# Substitutions in a minibinder against 5-formyltetrahydrofolate cyclo-ligase

The binder covers a patchwork of loops, short strands and an arginine-rich helix on 5-formyltetrahydrofolate cyclo-ligase from Oscillospiraceae. All structures here are modeled, and the effects on binding are estimates that no experiment has tested.

Target: MEIAEEKKALRREVRMAERAIPLEEKLRSDERILTRLRTLSEYQNADTVFCFVGTPHEIDTRPILLDVLSSGRRLCVPRCLAGHRMEPVVIRSLDDLSPGAYDILEPVASCQVLQSDEVDFTVVPCLSCDRSGHRLGRGGGYYDRFLANYRGRAAMVCRESLMRRRIPADLYDQTIEILVTDAQIYHCRTDGM

Starting binder, 87 residues: MSEYARLARQYLAAVADLRSGQGSIERVRELDRRKLELDPEQSRRALEHRLEYLRAEAEEDGLEGLLAELEAVNEEMMARYEELRRR

Folding the sequences together gives this model.
Amino acid sequence: MEIAEEKKALRREVRMAERAIPLEEKLRSDERILTRLRTLSEYQNADTVFCFVGTPHEIDTRPILLDVLSSGRRLCVPRCLAGHRMEPVVIRSLDDLSPGAYDILEPVASCQVLQSDEVDFTVVPCLSCDRSGHRLGRGGGYYDRFLANYRGRAAMVCRESLMRRRIPADLYDQTIEILVTDAQIYHCRTDGM
Amino acid sequence: MSEYARLARQYLAAVADLRSGQGSIERVRELDRRKLELDPEQSRRALEHRLEYLRAEAEEDGLEGLLAELEAVNEEMMARYEELRRR
């Protein structure tokens, strides 16, 4: 079975598993993920944090966004561009977000755009991941494209129950060094394969 | 959060339900109708662009059928937008 077909089947399985998680468990999971993320020195020491705005059925990142803002650090969030690209855009409050062309909350046009080398720490979304640092994304390749040129620190966030033992990976898939779940923090081995 | 933003989140949830084999295209259509009545210009912008995101994912995930259904809803809503523009 080709890696692409394995990924497709796994995305379907994981989406079903995510929908089966009770709402109260998701709410507790979101809180615990923030608590653990705040213990990372890489997160604490970042002056500029890039974090996604969670859509339905993703981790609710609003607490993370507010944590960065309340600490006086610079927060940026993604704006989607043509060609499966995205750019980090600074926001000063959640009021800088409104539905964009994709009906996803995005920063308003007047907000400052950053280059990836201005970002110290990125919070990376995934549907699933494994302890080796492989990530199963939504399939559009937005984060793989962003991460290819990114030199800052990164952690992916995932609910513990949605992790899998092995995520199929090809030569071009980016790995992430840190995984934060609602149960623990994993420091993933990255062999540079 | 504005009422449009609330409806937009419900739209995203309804599409996610369809990707999971649940929910209905009629829910999506109803949400779009309400968004269009509430803010026609923001709806028009969304109708023109929002499927670009799903197209990027559809090829990898085998979502061509869902994409076709959502494109049909987009066409219906764009026609309704043009009617509202004329009064």

The target's helix presents R11, R15 and R19, with R138 on a nearby loop. Its stretch from P99 to L105 offers nonpolar surface and the acidic D103. Each mutant is compared with the parent, the best design so far.

## A8M

A8, in the binder's first helix, rests against target P99 and D103. In the calculations, A8M is predicted to weaken binding severely, so the parent stays. No reliable bound arrangement emerges, which suggests that a space suited to a methyl group cannot hold methionine.

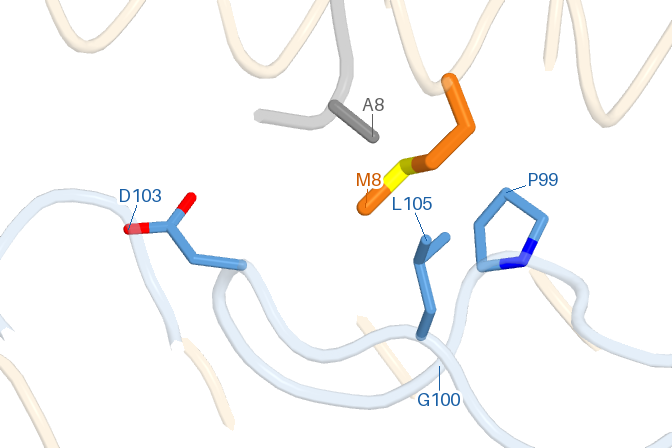
A8M near target P99, G100, D103 and L105, with the old side chain gray, the new one orange and target residues blue. Each close-up shows one of several predicted models, with close polar atoms joined by dashes; a bond that most other predictions lack is treated as absent in the text.

## D61L

D61, in the third helix, forms salt bridges with target R11 and R15. Swapping in leucine is expected to give a weaker binder, and it is dropped. The model cannot place this mutant with confidence. Leucine probably fails to replace a carboxylate between two positive charges.

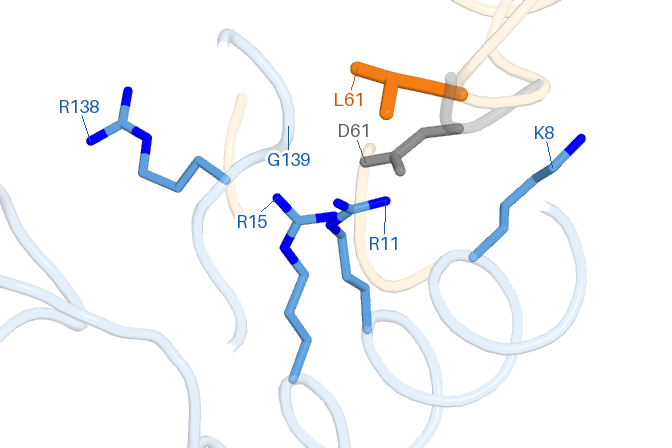
D61L among target K8, R11, R15, R138 and G139.

## S20T

S20, in the first helix, only grazes target R15 and R19. In a word, the prediction for S20T is better, and it becomes the parent. Threonine packs against target R15, M16 and R19, although binder E52 loses a hydrogen bond to target Y102. A small nonpolar group may suit methionine and the arginines' hydrocarbon stems.

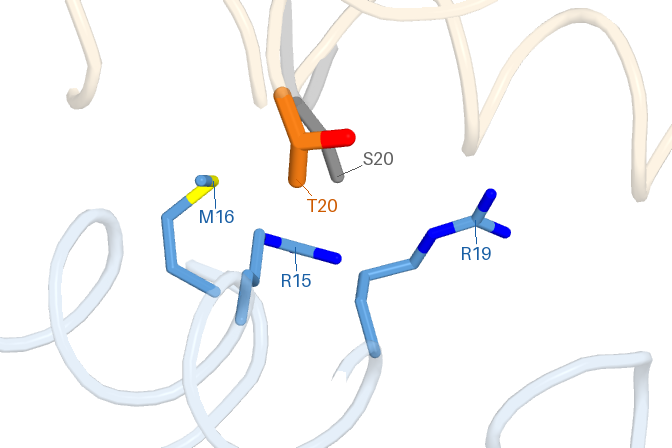
S20T beside target R15, M16 and R19.

## K35Y

K35 reaches from the second helix to form a salt bridge with target D103. Per the model, K35Y probably impairs recognition badly, so lysine stays. The complex has no dependable geometry. Losing the aspartate's positive partner is a plausible cause, and the ring's bulk may contribute.

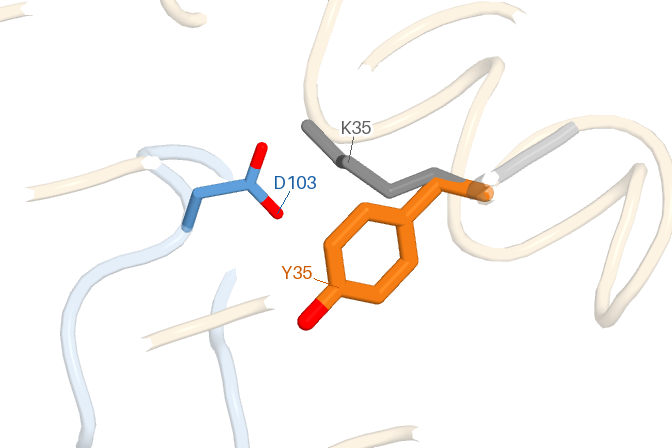
K35Y near target D103, with the mutant laid onto the parent's pose.

## D17Y and E57Y

D17, in the first helix, pairs with target R19, while E57, in the third, packs and forms a salt bridge with target R138. The double tyrosine mutant is predicted to bind far less avidly and is discarded. It finds no convincing placement. Two ion pairs vanish as two large rings arrive, so neither position can be blamed alone.

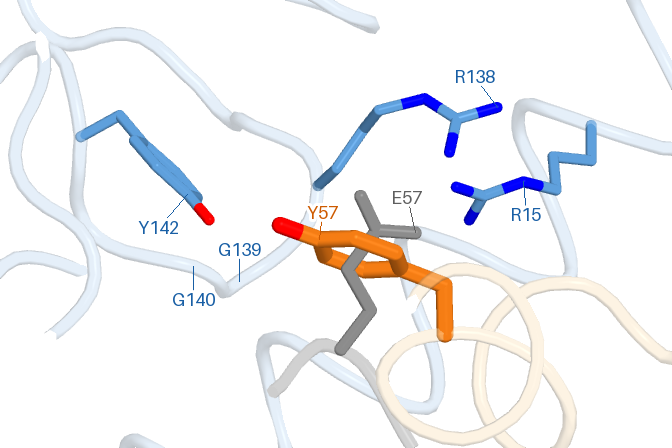
E57Y among target R15, R138, G139, G140 and Y142.

## R45K

R45, in the third helix, brushes target A101. R45K is predicted to leave binding essentially unchanged, and arginine stays. Lysine keeps the charge and the same faint contact, so the target probably sees little difference.

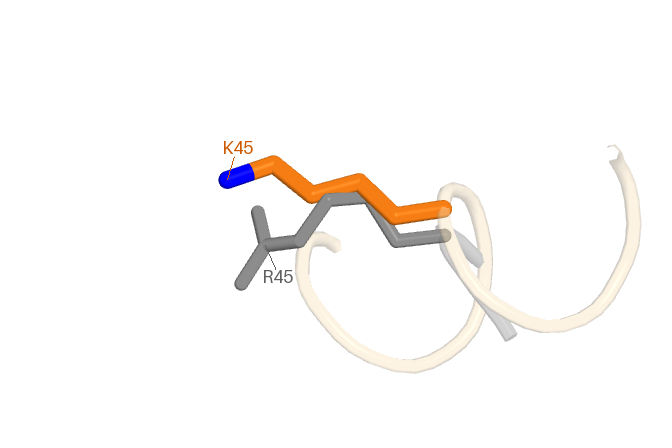
R45K, with no target residue close enough to draw.

## M1Y and T20Y

M1, at the binder's tip, has no lasting target contact, while T20 lies against target R15, M16 and R19. Swapping in two tyrosines is expected to give a much weaker binder, so both are rejected.

Y1 reaches target L105, and Y20 keeps threonine's partners. Binder D61 trades its salt bridge with target R11 for one with R15, and binder E60 gains a backbone hydrogen bond to target K8. The rings may displace the binder, but the contacts do not clearly explain the loss.

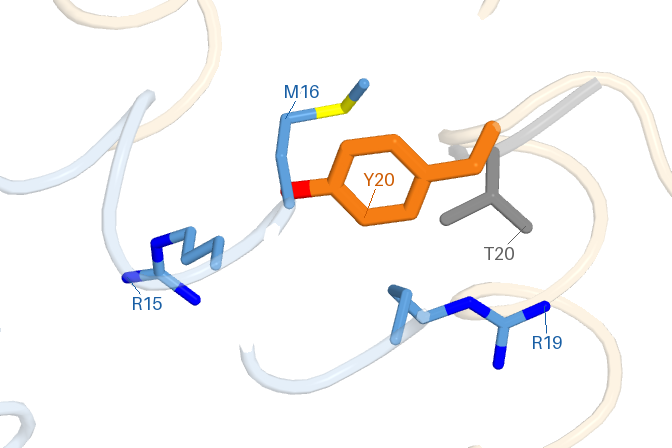
T20Y beside target R15, M16 and R19, with the parent laid onto the mutant's pose.

## R19Q and L54Y

The binder's own R19, in the first helix, sits near the like charges of target R15 and R138. L54, in the third, makes no regular target contact. The computed verdict on R19Q with L54Y is better, and both carry forward.

Q19 only skims target R15, and Y54 stays off the interface. Binder Y4 and Q42 gain contacts with target D103, while binder R50 loses its salt bridge there. Relief of repulsion is the likeliest explanation, though R19Q is not tested alone.

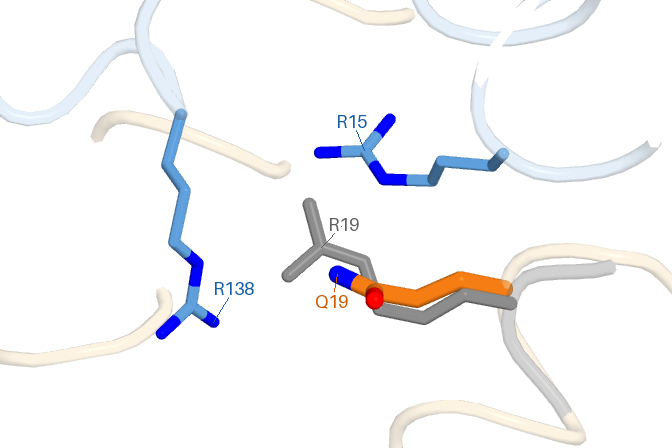
Binder R19Q near target R15 and R138.

## A16S

A16, in the first helix, lightly touches target H57. Per the model, A16S probably leaves recognition intact, and the parent stands. Serine gains hydrogen bonds to target R19, but these may merely replace bonds to water.

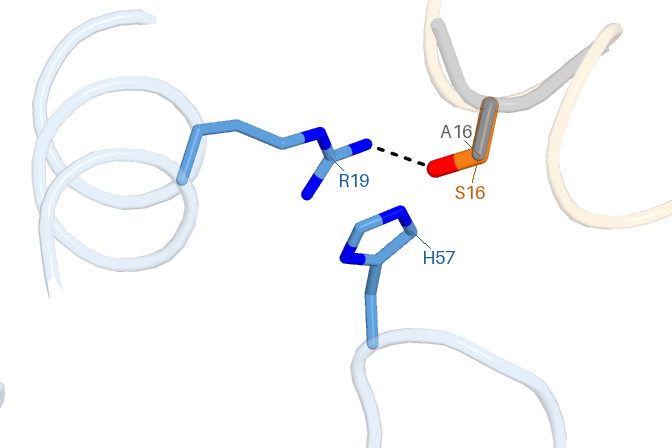
A16S near target R19 and H57.

## R50W and Y53F

In the third helix, R50 grazes target A101, Y102 and D103. Y53 packs against target Y102 and I104 and hydrogen bonds to R138. The R50W and Y53F mutant is predicted to bind less avidly and is set aside.

Both new rings pack on target Y102, and F53 also meets C80, I104 and Y142. However, the bond to R138 disappears, as do binder E52's bonds to target G83 and Y102. The added packing may not repay these losses, though either substitution could be responsible.

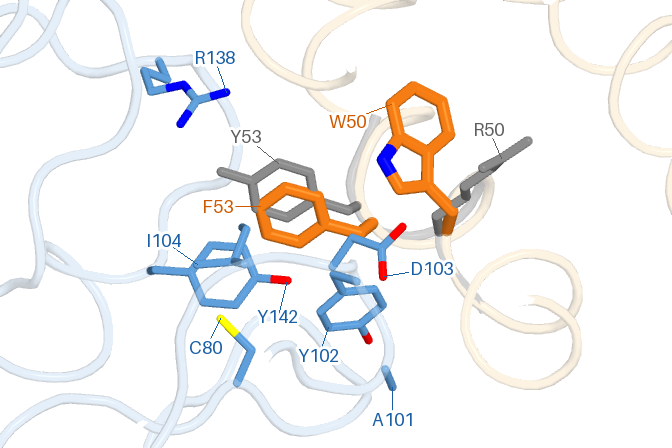
R50W and Y53F among target C80, A101, Y102, D103, I104, R138 and Y142.

## T20A and N74S

T20 contacts target R15, M16 and R19, while N74, in the fourth helix, lies off the interface. Together, T20A and N74S are predicted to strengthen binding, giving a new parent.

Alanine retains only the packing against target R19, and S74 remains unengaged. Elsewhere, binder R45 settles against target G100 and A101, and binder A46 against D103. Alanine's compact, helix-favoring methyl may help the binder seat itself, but the credit cannot be divided.

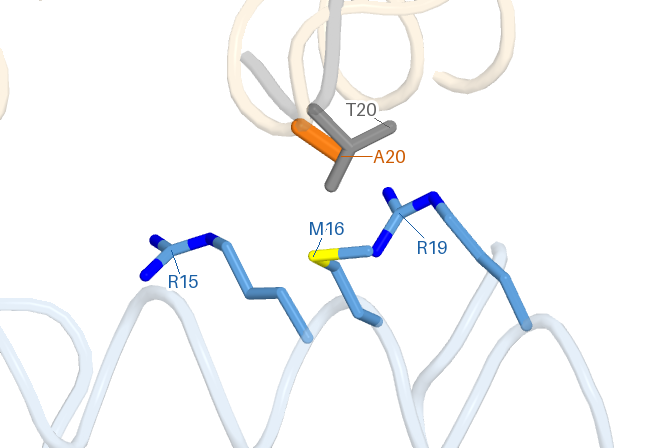
T20A beside target R15, M16 and R19.

## R45L and E60W

R45 now lies against target G100 and A101. E60, later in the third helix, forms a salt bridge with target R11, packs on G139 and hydrogen bonds to the G140 backbone. Swapping in R45L and E60W is expected to leave a far weaker binder, and neither is kept.

Leucine holds only target A101, tryptophan makes no stable contact, and binder D61 loses its bridge to target R15. Losing glutamate's network probably matters most, although R45L may contribute.

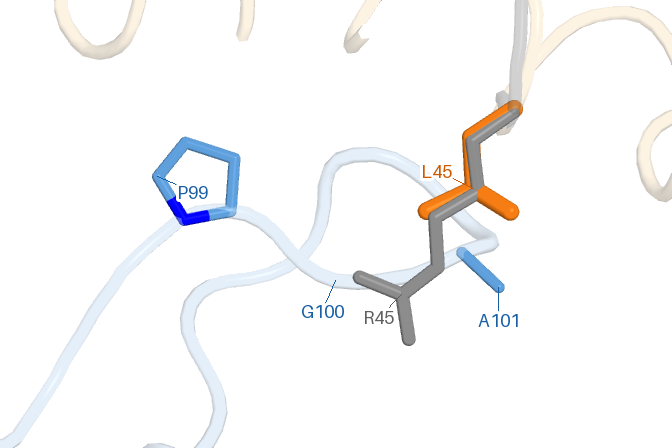
R45L beside target P99, G100 and A101.

## K35M and H49Q

K35 pairs with target D103, and H49, in the third helix, packs against target A101 and Y102. In brief, the prediction for K35M with H49Q is much worse, so the parent remains.

Glutamine keeps histidine's partners, but methionine scarcely reaches D103, and binder R45 and A46 lose their packing. Together with K35Y, this points toward a need for lysine's charge, without clearing H49Q.

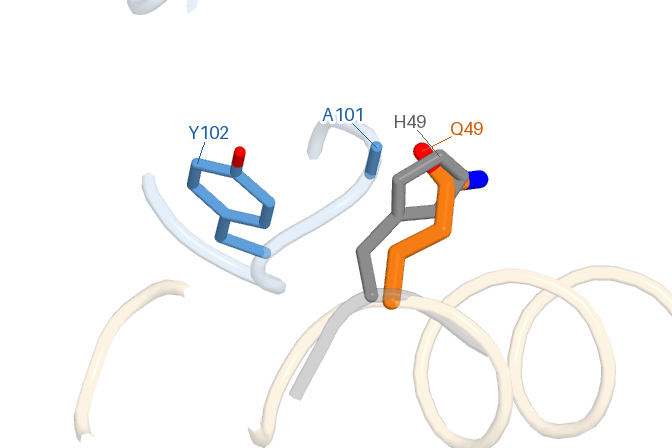
H49Q beside target A101 and Y102.

## E57Q

E57 lies against target R138 and forms a salt bridge with it. Per the model, E57Q probably leaves recognition about the same, and it is not adopted. Glutamine packs against target R138 and G139 without the charge, suggesting that this salt bridge adds little.

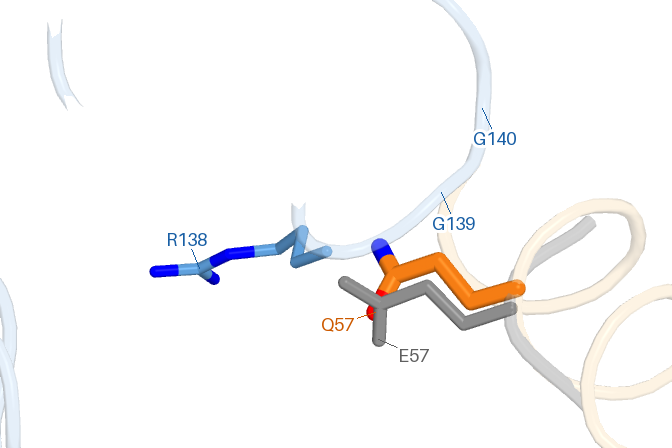
E57Q beside target R138, G139 and G140.

## A13E and E57A

A13, in the first helix, rests on target P56, and E57 still pairs with target R138. The A13E and E57A mutant is predicted to bind more avidly and becomes the parent.

E13 keeps the proline contact, though binder L12 loses its own, and A57 packs against target G139. A small side chain may fit this glycine-rich loop well, but the contacts neither explain the gain clearly nor separate the substitutions.

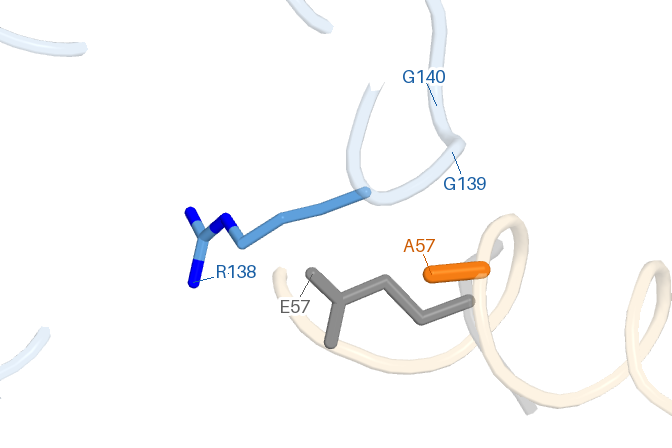
E57A beside target R138, G139 and G140.

## A57H and E60D

A57 touches target G139, while E60 engages target R11, G139 and G140. Together, A57H and E60D are predicted to weaken binding sharply, and both are dropped.

Histidine hydrogen bonds to the target's G139 backbone, but aspartate holds none of glutamate's contacts, and binder R9 loses its bond to target G54. One carbon shorter, aspartate may have the charge without the reach. Histidine could also crowd the loop.

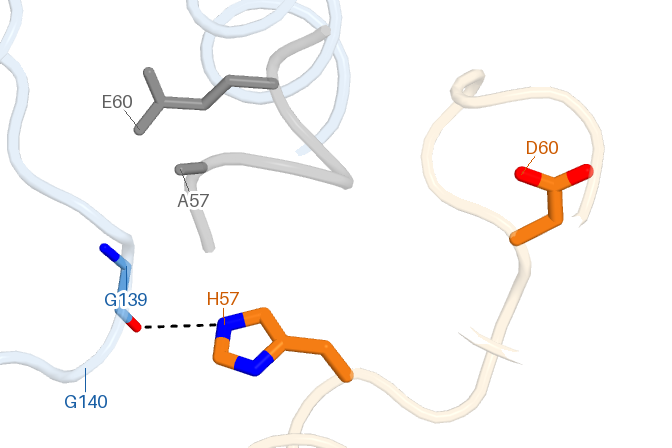
A57H and E60D near target G139 and G140, with the parent laid onto the mutant's pose.

## A46G

A46, in the third helix, packs against target D103. Swapping in glycine is expected to give a weaker binder, so alanine stays. G46 only brushes target A101, and binder Q42 and R45 lose packing along target P99 to A101. Removing the methyl probably costs both a contact and some helical stability.

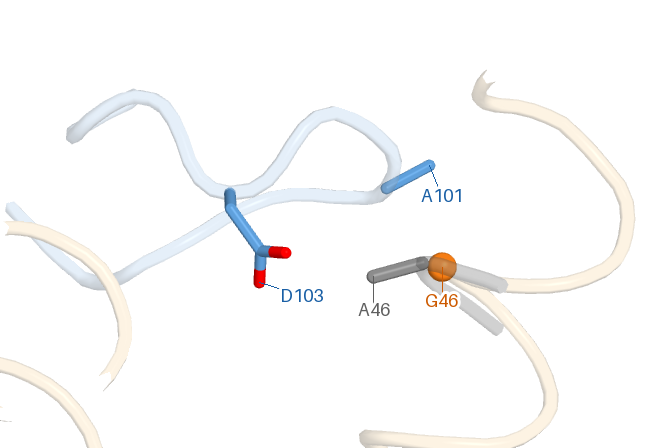
A46G near target A101 and D103.

## The resulting design

The best design carries A13E, R19Q, S20A, L54Y, E57A and N74S. It is predicted to bind far better than the starting binder, with a confidently modeled interface.

Final binder: MSEYARLARQYLEAVADLQAGQGSIERVRELDRRKLELDPEQSRRALEHRLEYYRAAAEEDGLEGLLAELEAVSEEMMARYEELRRR

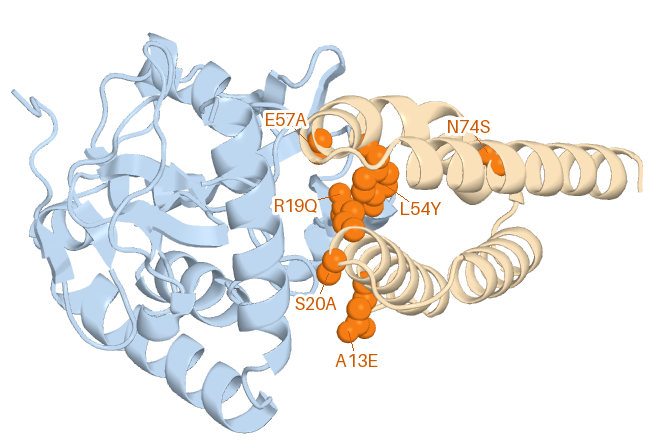
The final complex, with the target pale blue, the binder pale orange and side chains that differ from the start as orange spheres.

## What this target wants from a binder

The predictions favor acidic side chains facing the target's arginine-rich helix: aspartate at binder position 61 for R11 and R15, and the longer glutamate at 60 for R11 and the G140 backbone. Nearby, they lean toward a neutral residue at binder position 19. The charge at 57 appears dispensable.

Around target D103, they favor lysine at binder position 35 and alanine at 8 and 46, with Y4 and Q42 supplying hydrogen bonds. Binder H49 and Y53 cover target Y102, and Y53's hydroxyl also reaches R138.

Small side chains suit binder positions 20 and 57 in the models, although much of that evidence comes from paired substitutions. The predictions argue against bulk at 8, 20 and 57, glycine at 46, and removing the charges at 35, 60 or 61.